Mutations in a minibinder directed at the type IV secretion protein Rhs

The target was the type IV secretion protein Rhs from Bacteroidales, possibly a single domain of it: MKRLLVAAILAMLSASLSQAQTITDSGYRTVGYISSDGTIQDSGYATIGHIRSDGTIQDRNYKTIGRLKSNGTVQDSGYRTAGHIRKDGTVLDSSYRTIGHVKEDGSVLDSSYRTIGHAKGIPLQWAALYFFFKL

The starting design was a minibinder of 78 residues: MSEEEADFEESMNQFIEDAKRLRERAEAQGASPEEVAAEIERLRRAFLRYILENYGDFIEENGISEEQLERRLREGLQ

In silico complex, binder last:
């Protein structure tokens, strides 16, 4: 009984402690982190923004700076379309031109398929938001 | 309605609204009707490619033709 309860508590604590995933440049140098709760940090662990579960995008002060819609549309704070993220990880600007790709293996590519970073373990839409949208 | 159907409908409606806003801004900046029509046509064709690619399975499963999509976009932009 006690050992099963302790094991369950340790498993839950371990799951909590493994939430932040690393974002790197093309050379695998750390440029930031995204936690499973949507908190975005720079390489020094300073919070720079948040992606809320409802798709609201916020700066470090929780001010809304954009939206990630369920259909993959990215909007700025004024509800203007900034671009689109396709289900396959293709990233488009507001004129539907391809600006990059996010692959399931975490590779982030520019429109010429050159690697510009890595976001392994990060949802495709969050990786696309981080690398391609300056809100 | 399903989540995919709702997302598809929102994508269609958002495009129509975005294109209308573009037209209004272009007209306010003095763009000719010919320039505005050309830009709207380019966007409509690009969007049609996007919607067919991003929602292809949904479109096929629901028997929606490309002609039906084009008519809806054209009517929405009238």
């Amino acid at each position: 009984m006690k050992r099963l309860l302790v094991a369950a508590i340790l498993a839950m604590l371990s799951a909590s402690l493994s939430q932040a995933q690393t974002i790197t440049d093309s050379g695998y140098r750390t440029v930031g982190y995204i936690s499973s709760d949507g908190t975005i940090q720079d390489s020094g662990y300073a919070t720079i923004g948040h992606i809320r579960s409802d798709g609201t995008i916020q700066d470090r002060n929780y001010k809304t700076i954009g939206r990630l819609k369920s259909n993959g549309t990215v909007q700025d704070s004024g509800y203007r379309t900034a671009g689109h993220i396709r289900k396959d990880g293709t990233v488009l600007d507001s004129s539907y031109r391809t600006i990059g790709h996010v692959k399931e293996d975490g590779s982030v590519l520019d429109s010429s398929y050159r690697t510009i970073g890595h976001a392994k373990g990060i949802p495709l839409q969050w990786a696309a938001l981080y690398f391609f949208f300056k809100l | 309605m399903s989540e995919e159907e709702a997302d598809f409908e929102e994508s269609m409606n958002q495009f129509i609204e975005d294109a209308k806003r573009l037209r209004e801004r272009a007209e306010a900046q003095g763009a000719s009707p010919e320039e505005v029509a050309a830009e709207i046509e380019r966007l409509r064709r690009a969007f049609l490619r996007y919607i067919l690619e991003n929602y292809g399975d949904f479109i096929e499963e629901n028997g929606i033709s490309e002609e039906q999509l084009e008519r809806r976009l054209r009517e929405g932009l009238q």

The site on the target comprised strand residues K69, T73, H84, R86 and L92 and loop residues S70, N71, R80, T81, K87, S94, S95 and Y96. Helix 1 of the starting binder made mostly polar contacts. Its E4 and E10 formed salt bridges with target K87 and K69, while D7, S11 and D18 hydrogen-bonded to target S70, N71 and T81, respectively, and F15 lay against target Y96. From helix 2, L43 rested on target S95, F47 on Y96, and Y50 on R86, L92 and Y96. Binder E53, N54 and Y55 met the basic pair R86 and K87.

All structures were computed, and each effect on binding was a prediction drawn from how the modelled interface was rated, not a measurement. Every step mutated the best design so far, called the parent.

Step 1 introduced E4→R/E41→A, and against the parent this variant ranked far lower for predicted binding. Binder E4 had paired with target K87, whereas E41, in helix 2, had no stable contact with the target. The variant could not be placed reliably on the site. An arginine facing a lysine turns attraction into repulsion, which was a plausible cause, but the two mutations were not tested apart. The starting design remained the parent.

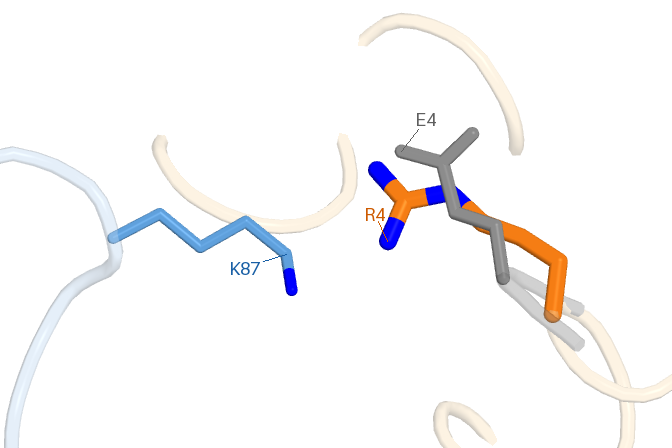
Binder mutation E4→R beside target K87, with the old side chain in gray, the new one in orange and the target residue in blue. Each close-up shows one of several predicted models, with close polar atoms joined by dashes; the text follows the consensus of the predictions, so the two can differ.

Step 2, F58→L, gave a large loss in predicted affinity. Binder F58, in helix 2, had made no lasting contact with the target, so the contacts did not explain why the variant lacked a dependable binding mode. The ring may have supported the binder's own fold in a way that the smaller leucine could not. The mutation was dropped.

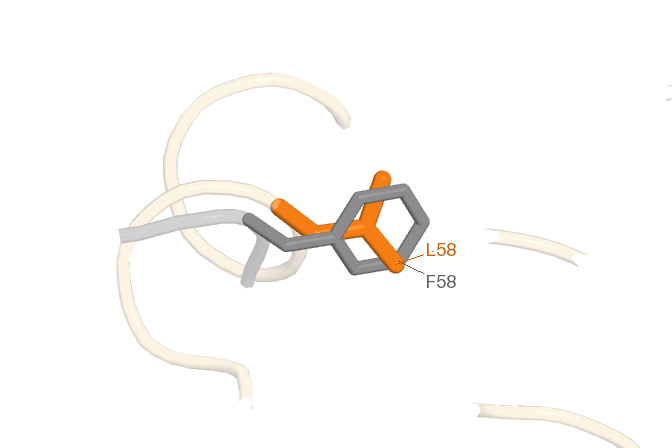
Binder mutation F58→L, with no target residue near enough to be drawn.

In step 3, the binder bearing A46→D was predicted to hold the target far less well than the parent. A46, in helix 2, had only grazed target S95 and Y96, and with aspartate there no convincing complex emerged. A carboxylate confined beside the Y96 ring would probably lose water without finding a compensating charge, so even a light contact can restrict what a position accepts. Alanine was kept.

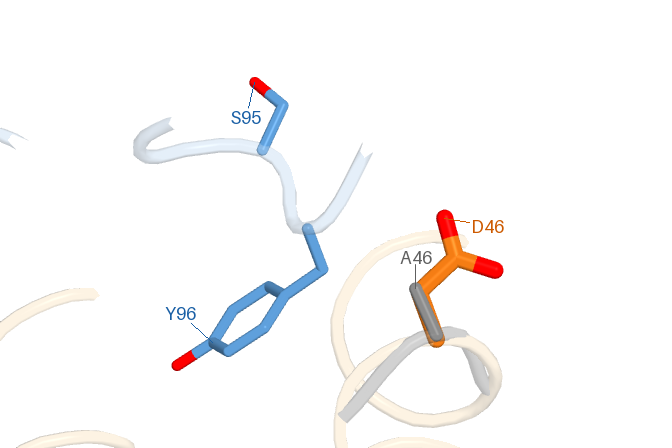
Binder mutation A46→D near target S95 and Y96, with the variant superimposed on the parent's pose.

The computed effect of S11→D/D18→Q/N54→E in step 4 was a large reduction in binding. In helix 1 of the parent, S11 and D18 had hydrogen-bonded to target N71 and T81. In helix 2, N54 had leaned on target R86 and bonded to the backbone of K87. The variant had no well-defined position on the target, and because every mutation changed the charge of a contacting residue, this step could not assign the blame. The set was discarded.

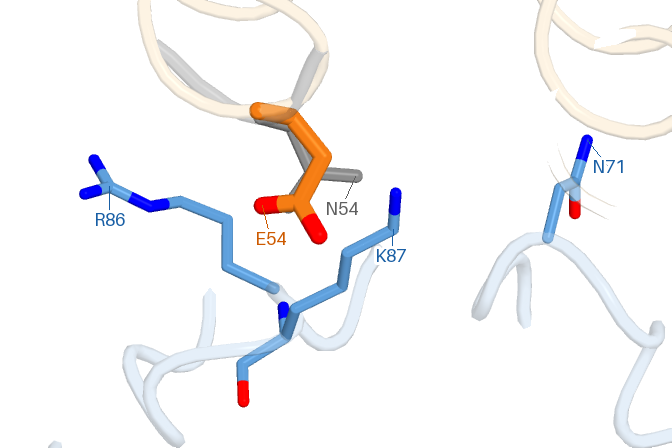
Binder mutation N54→E with target N71, R86 and K87, the variant overlaid on the parent's pose.

With E3→Q in step 5, the binder's hold on the target was predicted to tighten. E3, near the start of helix 1, had no regular partner, whereas Q3 hydrogen-bonded to target S70, a loop residue already held by binder D7. Glutamine has the reach of glutamate but is neutral and can donate a hydrogen bond, which may have let it approach S70 without bringing another negative charge near D7. This variant became the parent.

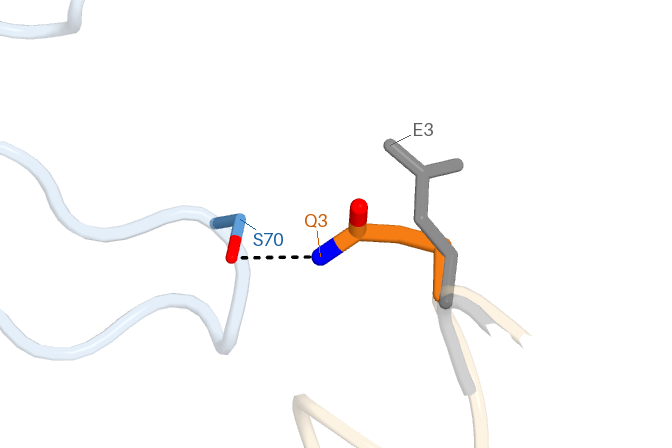
Binder mutation E3→Q beside target S70.

Under F15→Y in step 6, the modelled interaction was disfavoured. Binder F15, in helix 1, had sat against target Y96, but Y15 scarcely reached it. Elsewhere, binder Q14 gained a hydrogen bond to target Q75 and binder L43 came against Y96, without offsetting the loss. The added hydroxyl may have displaced the ring from a nonpolar contact. The parent was unchanged.

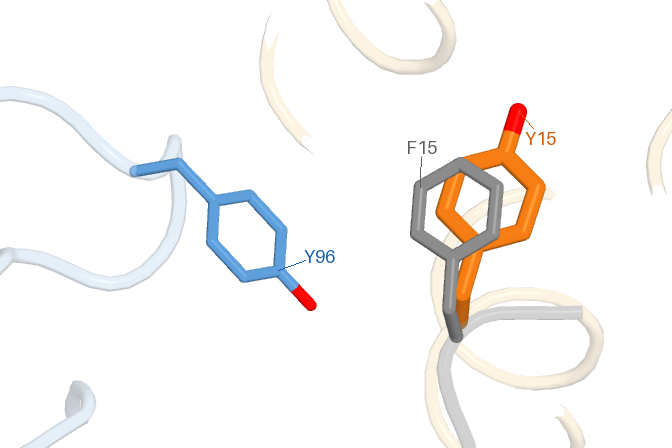
Binder mutation F15→Y beside target Y96.

Step 7 tested S11→D alone, and the variant ranked far below the parent for predicted binding. The serine had hydrogen-bonded to target N71, and the aspartate variant could not be docked with any certainty. A small hydroxyl probably fitted where a larger, charged group did not. This mutation could by itself have accounted for the result of step 4, which therefore said little about D18→Q or N54→E. Serine was retained.

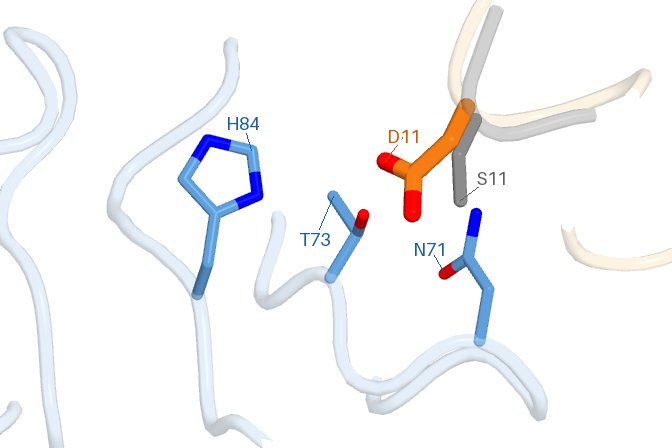
Binder mutation S11→D among target N71, T73 and H84.

Variant F47→K, in step 8, showed a large loss in computed affinity and was set aside. The F47 ring in binder helix 2 had pressed against target Y96, and with lysine no trustworthy arrangement of the two proteins was found. The likely reason was that a flexible, charged side chain offered the tyrosine no flat surface and was costly to bury.

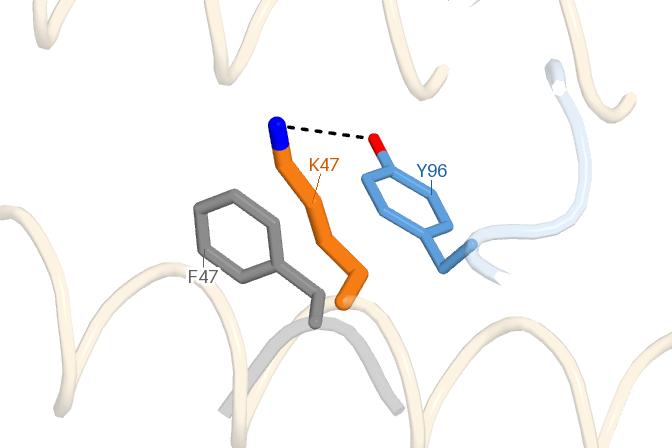
Binder mutation F47→K beside target Y96.

The binder carrying Q3→D/Y50→E in step 9 was expected to bind far more weakly than the parent. Q3 had bonded to target S70, and Y50 had spanned target R86, L92 and Y96. The variant's placement was too uncertain to show new contacts. Although glutamate might attract R86, it could hardly replace a ring that also covered a leucine and a tyrosine. The shorter, charged residue at position 3 may have contributed too, and neither mutation was kept.

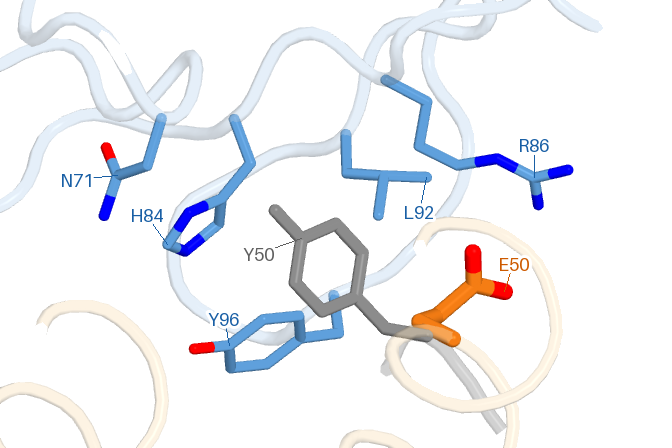
Binder mutation Y50→E with target N71, H84, R86, L92 and Y96, the variant superimposed on the parent's pose.

In step 10, the predicted effect of E10→I was a steep reduction in binding. Binder E10, in helix 1, had formed a salt bridge with target K69, and the isoleucine variant found no reliable seat on the target. A branched hydrocarbon cannot pair with a lysine's charge, which suggested that the bridge helped to anchor this helix. Glutamate stayed.

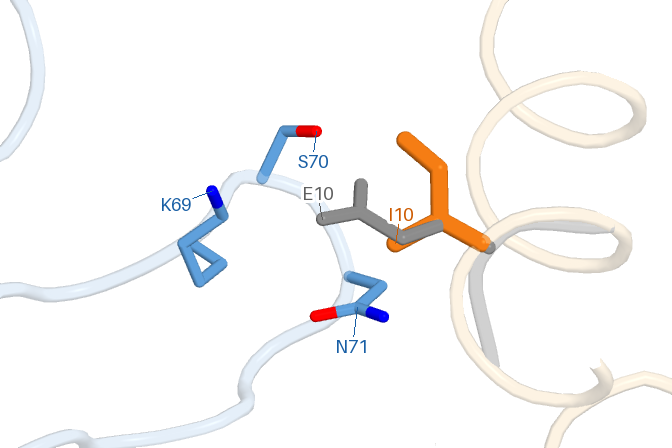
Binder mutation E10→I near target K69, S70 and N71, the variant overlaid on the parent's pose.

With Q14→D/F15→Y/N54→E present in step 11, the modelled hold on the target tightened. Binder Q14, in helix 1, had only brushed target Q75 and T81, whereas D14 formed a salt bridge with K69 and hydrogen bonds to N71 and T73. Y15 gave up the contact with target Y96. E54 preserved the asparagine's contacts with target R86 and the K87 backbone while placing a negative charge beside these basic residues. Binder E10 also settled against target K69 and N71, and binder R21 bonded to the backbone of target Y79. In exchange, binder E4 and Y55 lost their contacts with K87, and L43 its packing with S95.

The new polar network made D14 an attractive explanation, but no variant isolated it. F15→Y had been unfavourable alone and may simply have been carried along. All three mutations passed into the new parent.

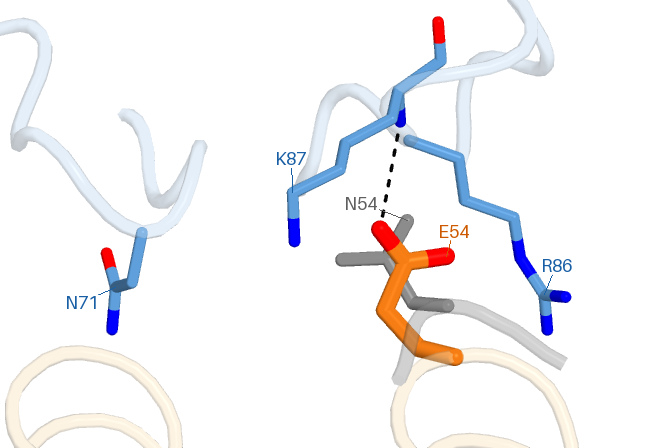
Binder mutation N54→E with target N71, R86 and K87.

Under D7→Y/E10→D/Y50→W in step 12, interaction with the target was predicted to be strongly disfavoured. Binder D7 had engaged target S70 and N71, E10 had engaged K69 and N71, and Y50 had covered R86, L92 and Y96. No credible complex was obtained for the variant. Tyrosine may have crowded the S70 loop, aspartate may have fallen short of K69, or tryptophan may have been too wide for its patch. These causes could not be separated, and the parent stood.

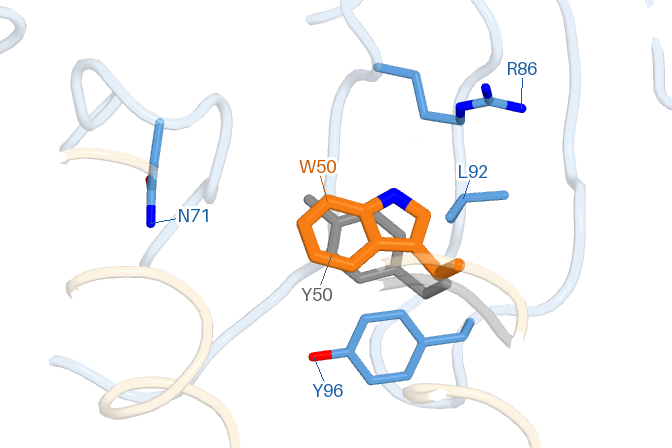
Binder mutation Y50→W with target N71, R86, L92 and Y96.

Step 13, A31→R, produced a gain in predicted affinity. Position 31 lay in a binder loop, where neither alanine nor arginine made a persistent contact with the target. The only change noted at the interface was that binder E10 no longer rested on target N71, so the contacts did not explain the gain. R31 was carried forward.

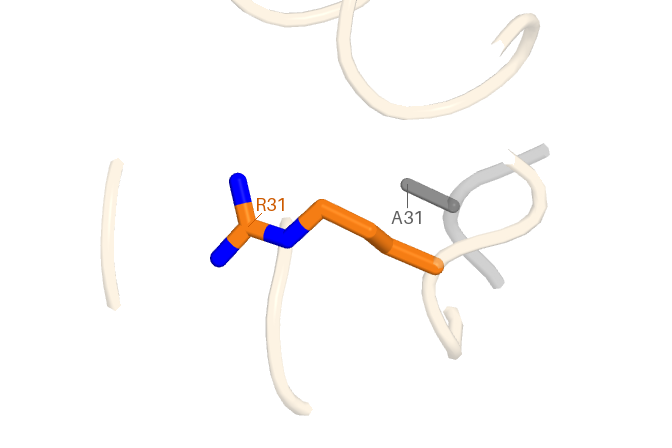
Binder mutation A31→R, with no target residue within drawing distance.

In step 14, the binder bearing D14→I/L43→F/E53→P was predicted to adhere far worse than the parent. There, D14 had bonded to target K69, N71 and T73, L43 had lain against S95 and Y96, and E53 had paired with R86. In the variant the binder shifted to a hydrophobic stretch near the target's N terminus, with I14 on target L10 and F43 on target L10, S14 and L17. P53 had no steady partner, and binder E10, R21 and Y50 lost contacts at the original site. Removing two acids and putting a proline in helix 2 probably weakened the original fit, while the added nonpolar surface may have drawn the binder elsewhere. The variant was rejected.

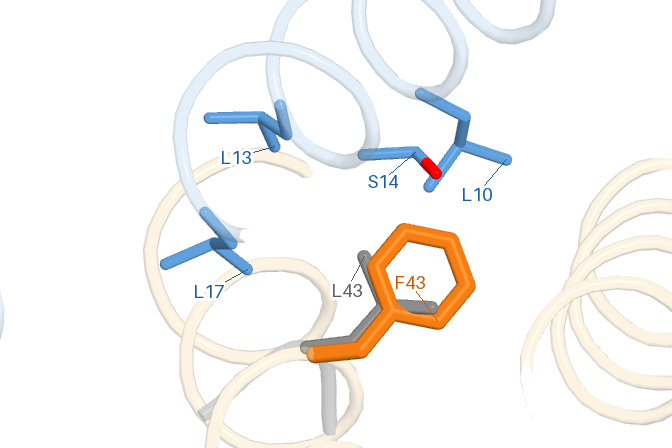
Binder mutation L43→F with target L10, L13, S14 and L17, the parent superimposed on the variant's pose.

The effect of E10→P/L43→F/E53→V in step 15 was a large drop in computed binding. P10 lost the salt bridge to target K69 and only skimmed N71. F43 touched target Y96 but no longer S95, and V53 rested on target R86 without the former charge pairing. Binder Q3 also lost its bond to target S70, as might happen if proline, which lacks a backbone NH, distorted helix 1. The result agreed with step 10 on the value of E10, although the other mutations may have shared the cost. None was retained.

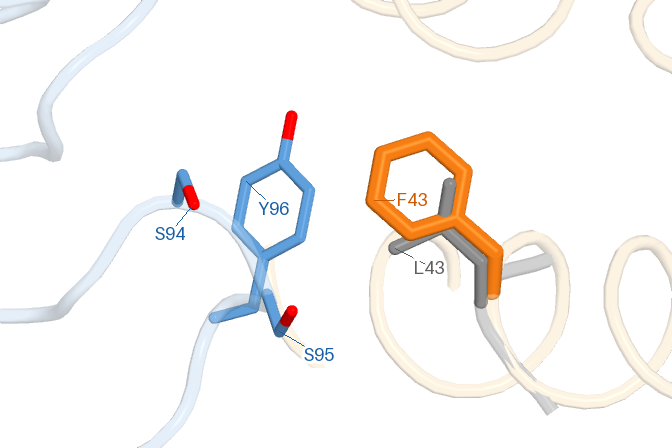
Binder mutation L43→F near target S94, S95 and Y96.

Once D7→A/D14→Y/E54→T was introduced in step 16, the predicted hold loosened sharply. In the parent, D7 had bonded to target S70, D14 had linked K69, N71 and T73, and E54 had by now formed salt bridges with R86 and K87. The variant's position could not be established. Stripping three carboxylates from a surface that faced lysines and arginines was a likely cause, though their separate shares were unknown. The parent was kept.

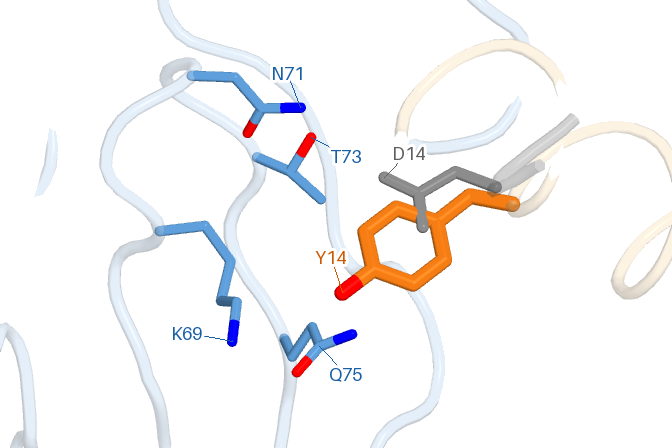
Binder mutation D14→Y with target K69, N71, T73 and Q75.

Under R21→D/L52→R in step 17, the modelled interaction was favoured. Binder R21, in helix 1, had bonded to the backbone of target Y79, and D21 instead formed a salt bridge with the neighbouring R80. Position 52, in helix 2, had no sustained target contact before or after. Binder E10 regained its packing with target N71, while binder R25 came close to the like charge of R80, a possible penalty. The charge reversal at position 21 offered the readier explanation, but it was not tested alone. Both mutations entered the parent.

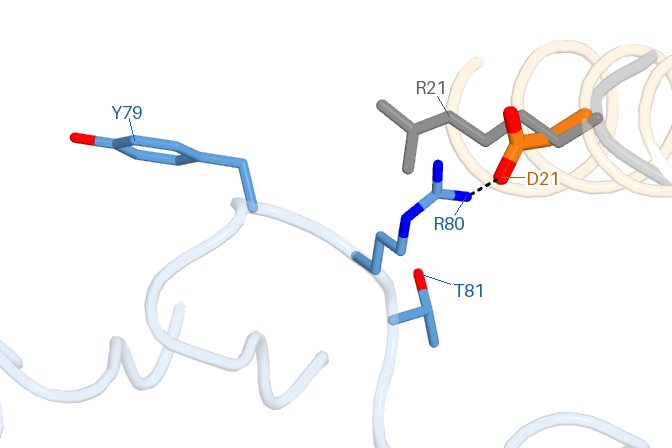
Binder mutation R21→D with target Y79, R80 and T81.

Step 18 made E53→Q, and the variant ranked about level with the parent for predicted binding. Binder E53 had lain along target R86 and formed a salt bridge with it, and Q53 kept the packing and substituted a hydrogen bond. The charge therefore seemed dispensable here, perhaps because the adjacent E54 still supplied one. With no gain, the parent was left as it was.

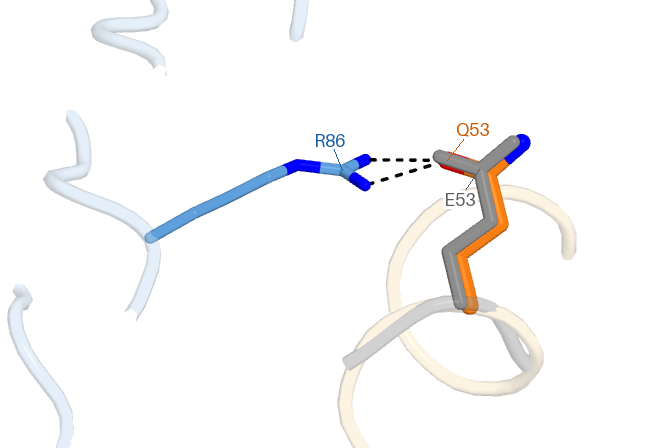
Binder mutation E53→Q beside target R86.

The best design overall was the one produced in step 17: MSQEEADFEESMNDYIEDAKDLRERAEAQGRSPEEVAAEIERLRRAFLRYIREEYGDFIEENGISEEQLERRLREGLQ

It carried E3→Q/Q14→D/F15→Y/R21→D/A31→R/L52→R/N54→E, ranked far above the starting design for predicted binding, and had a confidently modelled interface.

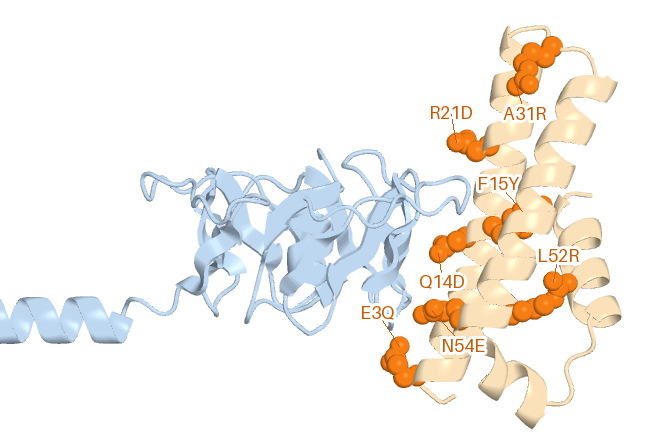
The whole final complex, with the target in pale blue, the binder in pale orange and the side chains that differ from the start as orange spheres.

Taken together, the predictions favoured a binder that met this target's basic residues with acids and its Y96 patch with nonpolar side chains. On helix 1, that meant glutamate at position 10 for target K69, a small neutral serine at 11 for N71, and glutamine at 3 for S70, each supported by a single mutation. Aspartates at 7, 14, 18 and 21 served target S70, the K69/N71/T73 cluster, T81 and R80, respectively, although the evidence for them came from combined mutations. On helix 2, the favoured arrangement placed leucine at 43, a small alanine at 46 and aromatic rings at 47 and 50 around target Y96, with Y50 also covering R86 and L92. Either glutamate or glutamine at 53 suited target R86, and glutamate at 54 paired with K87.

The predictions argued against aspartate at binder positions 11 and 46, lysine at 47, a hydrophobic replacement for E10, and tyrosine at 15 as a lone change. They also disfavoured combinations that put proline in an interface helix, removed several acids, or set an arginine opposite target K87. Positions away from the site could not be assumed to be free, since the predictions preferred phenylalanine to leucine at 58 and arginine to alanine at 31.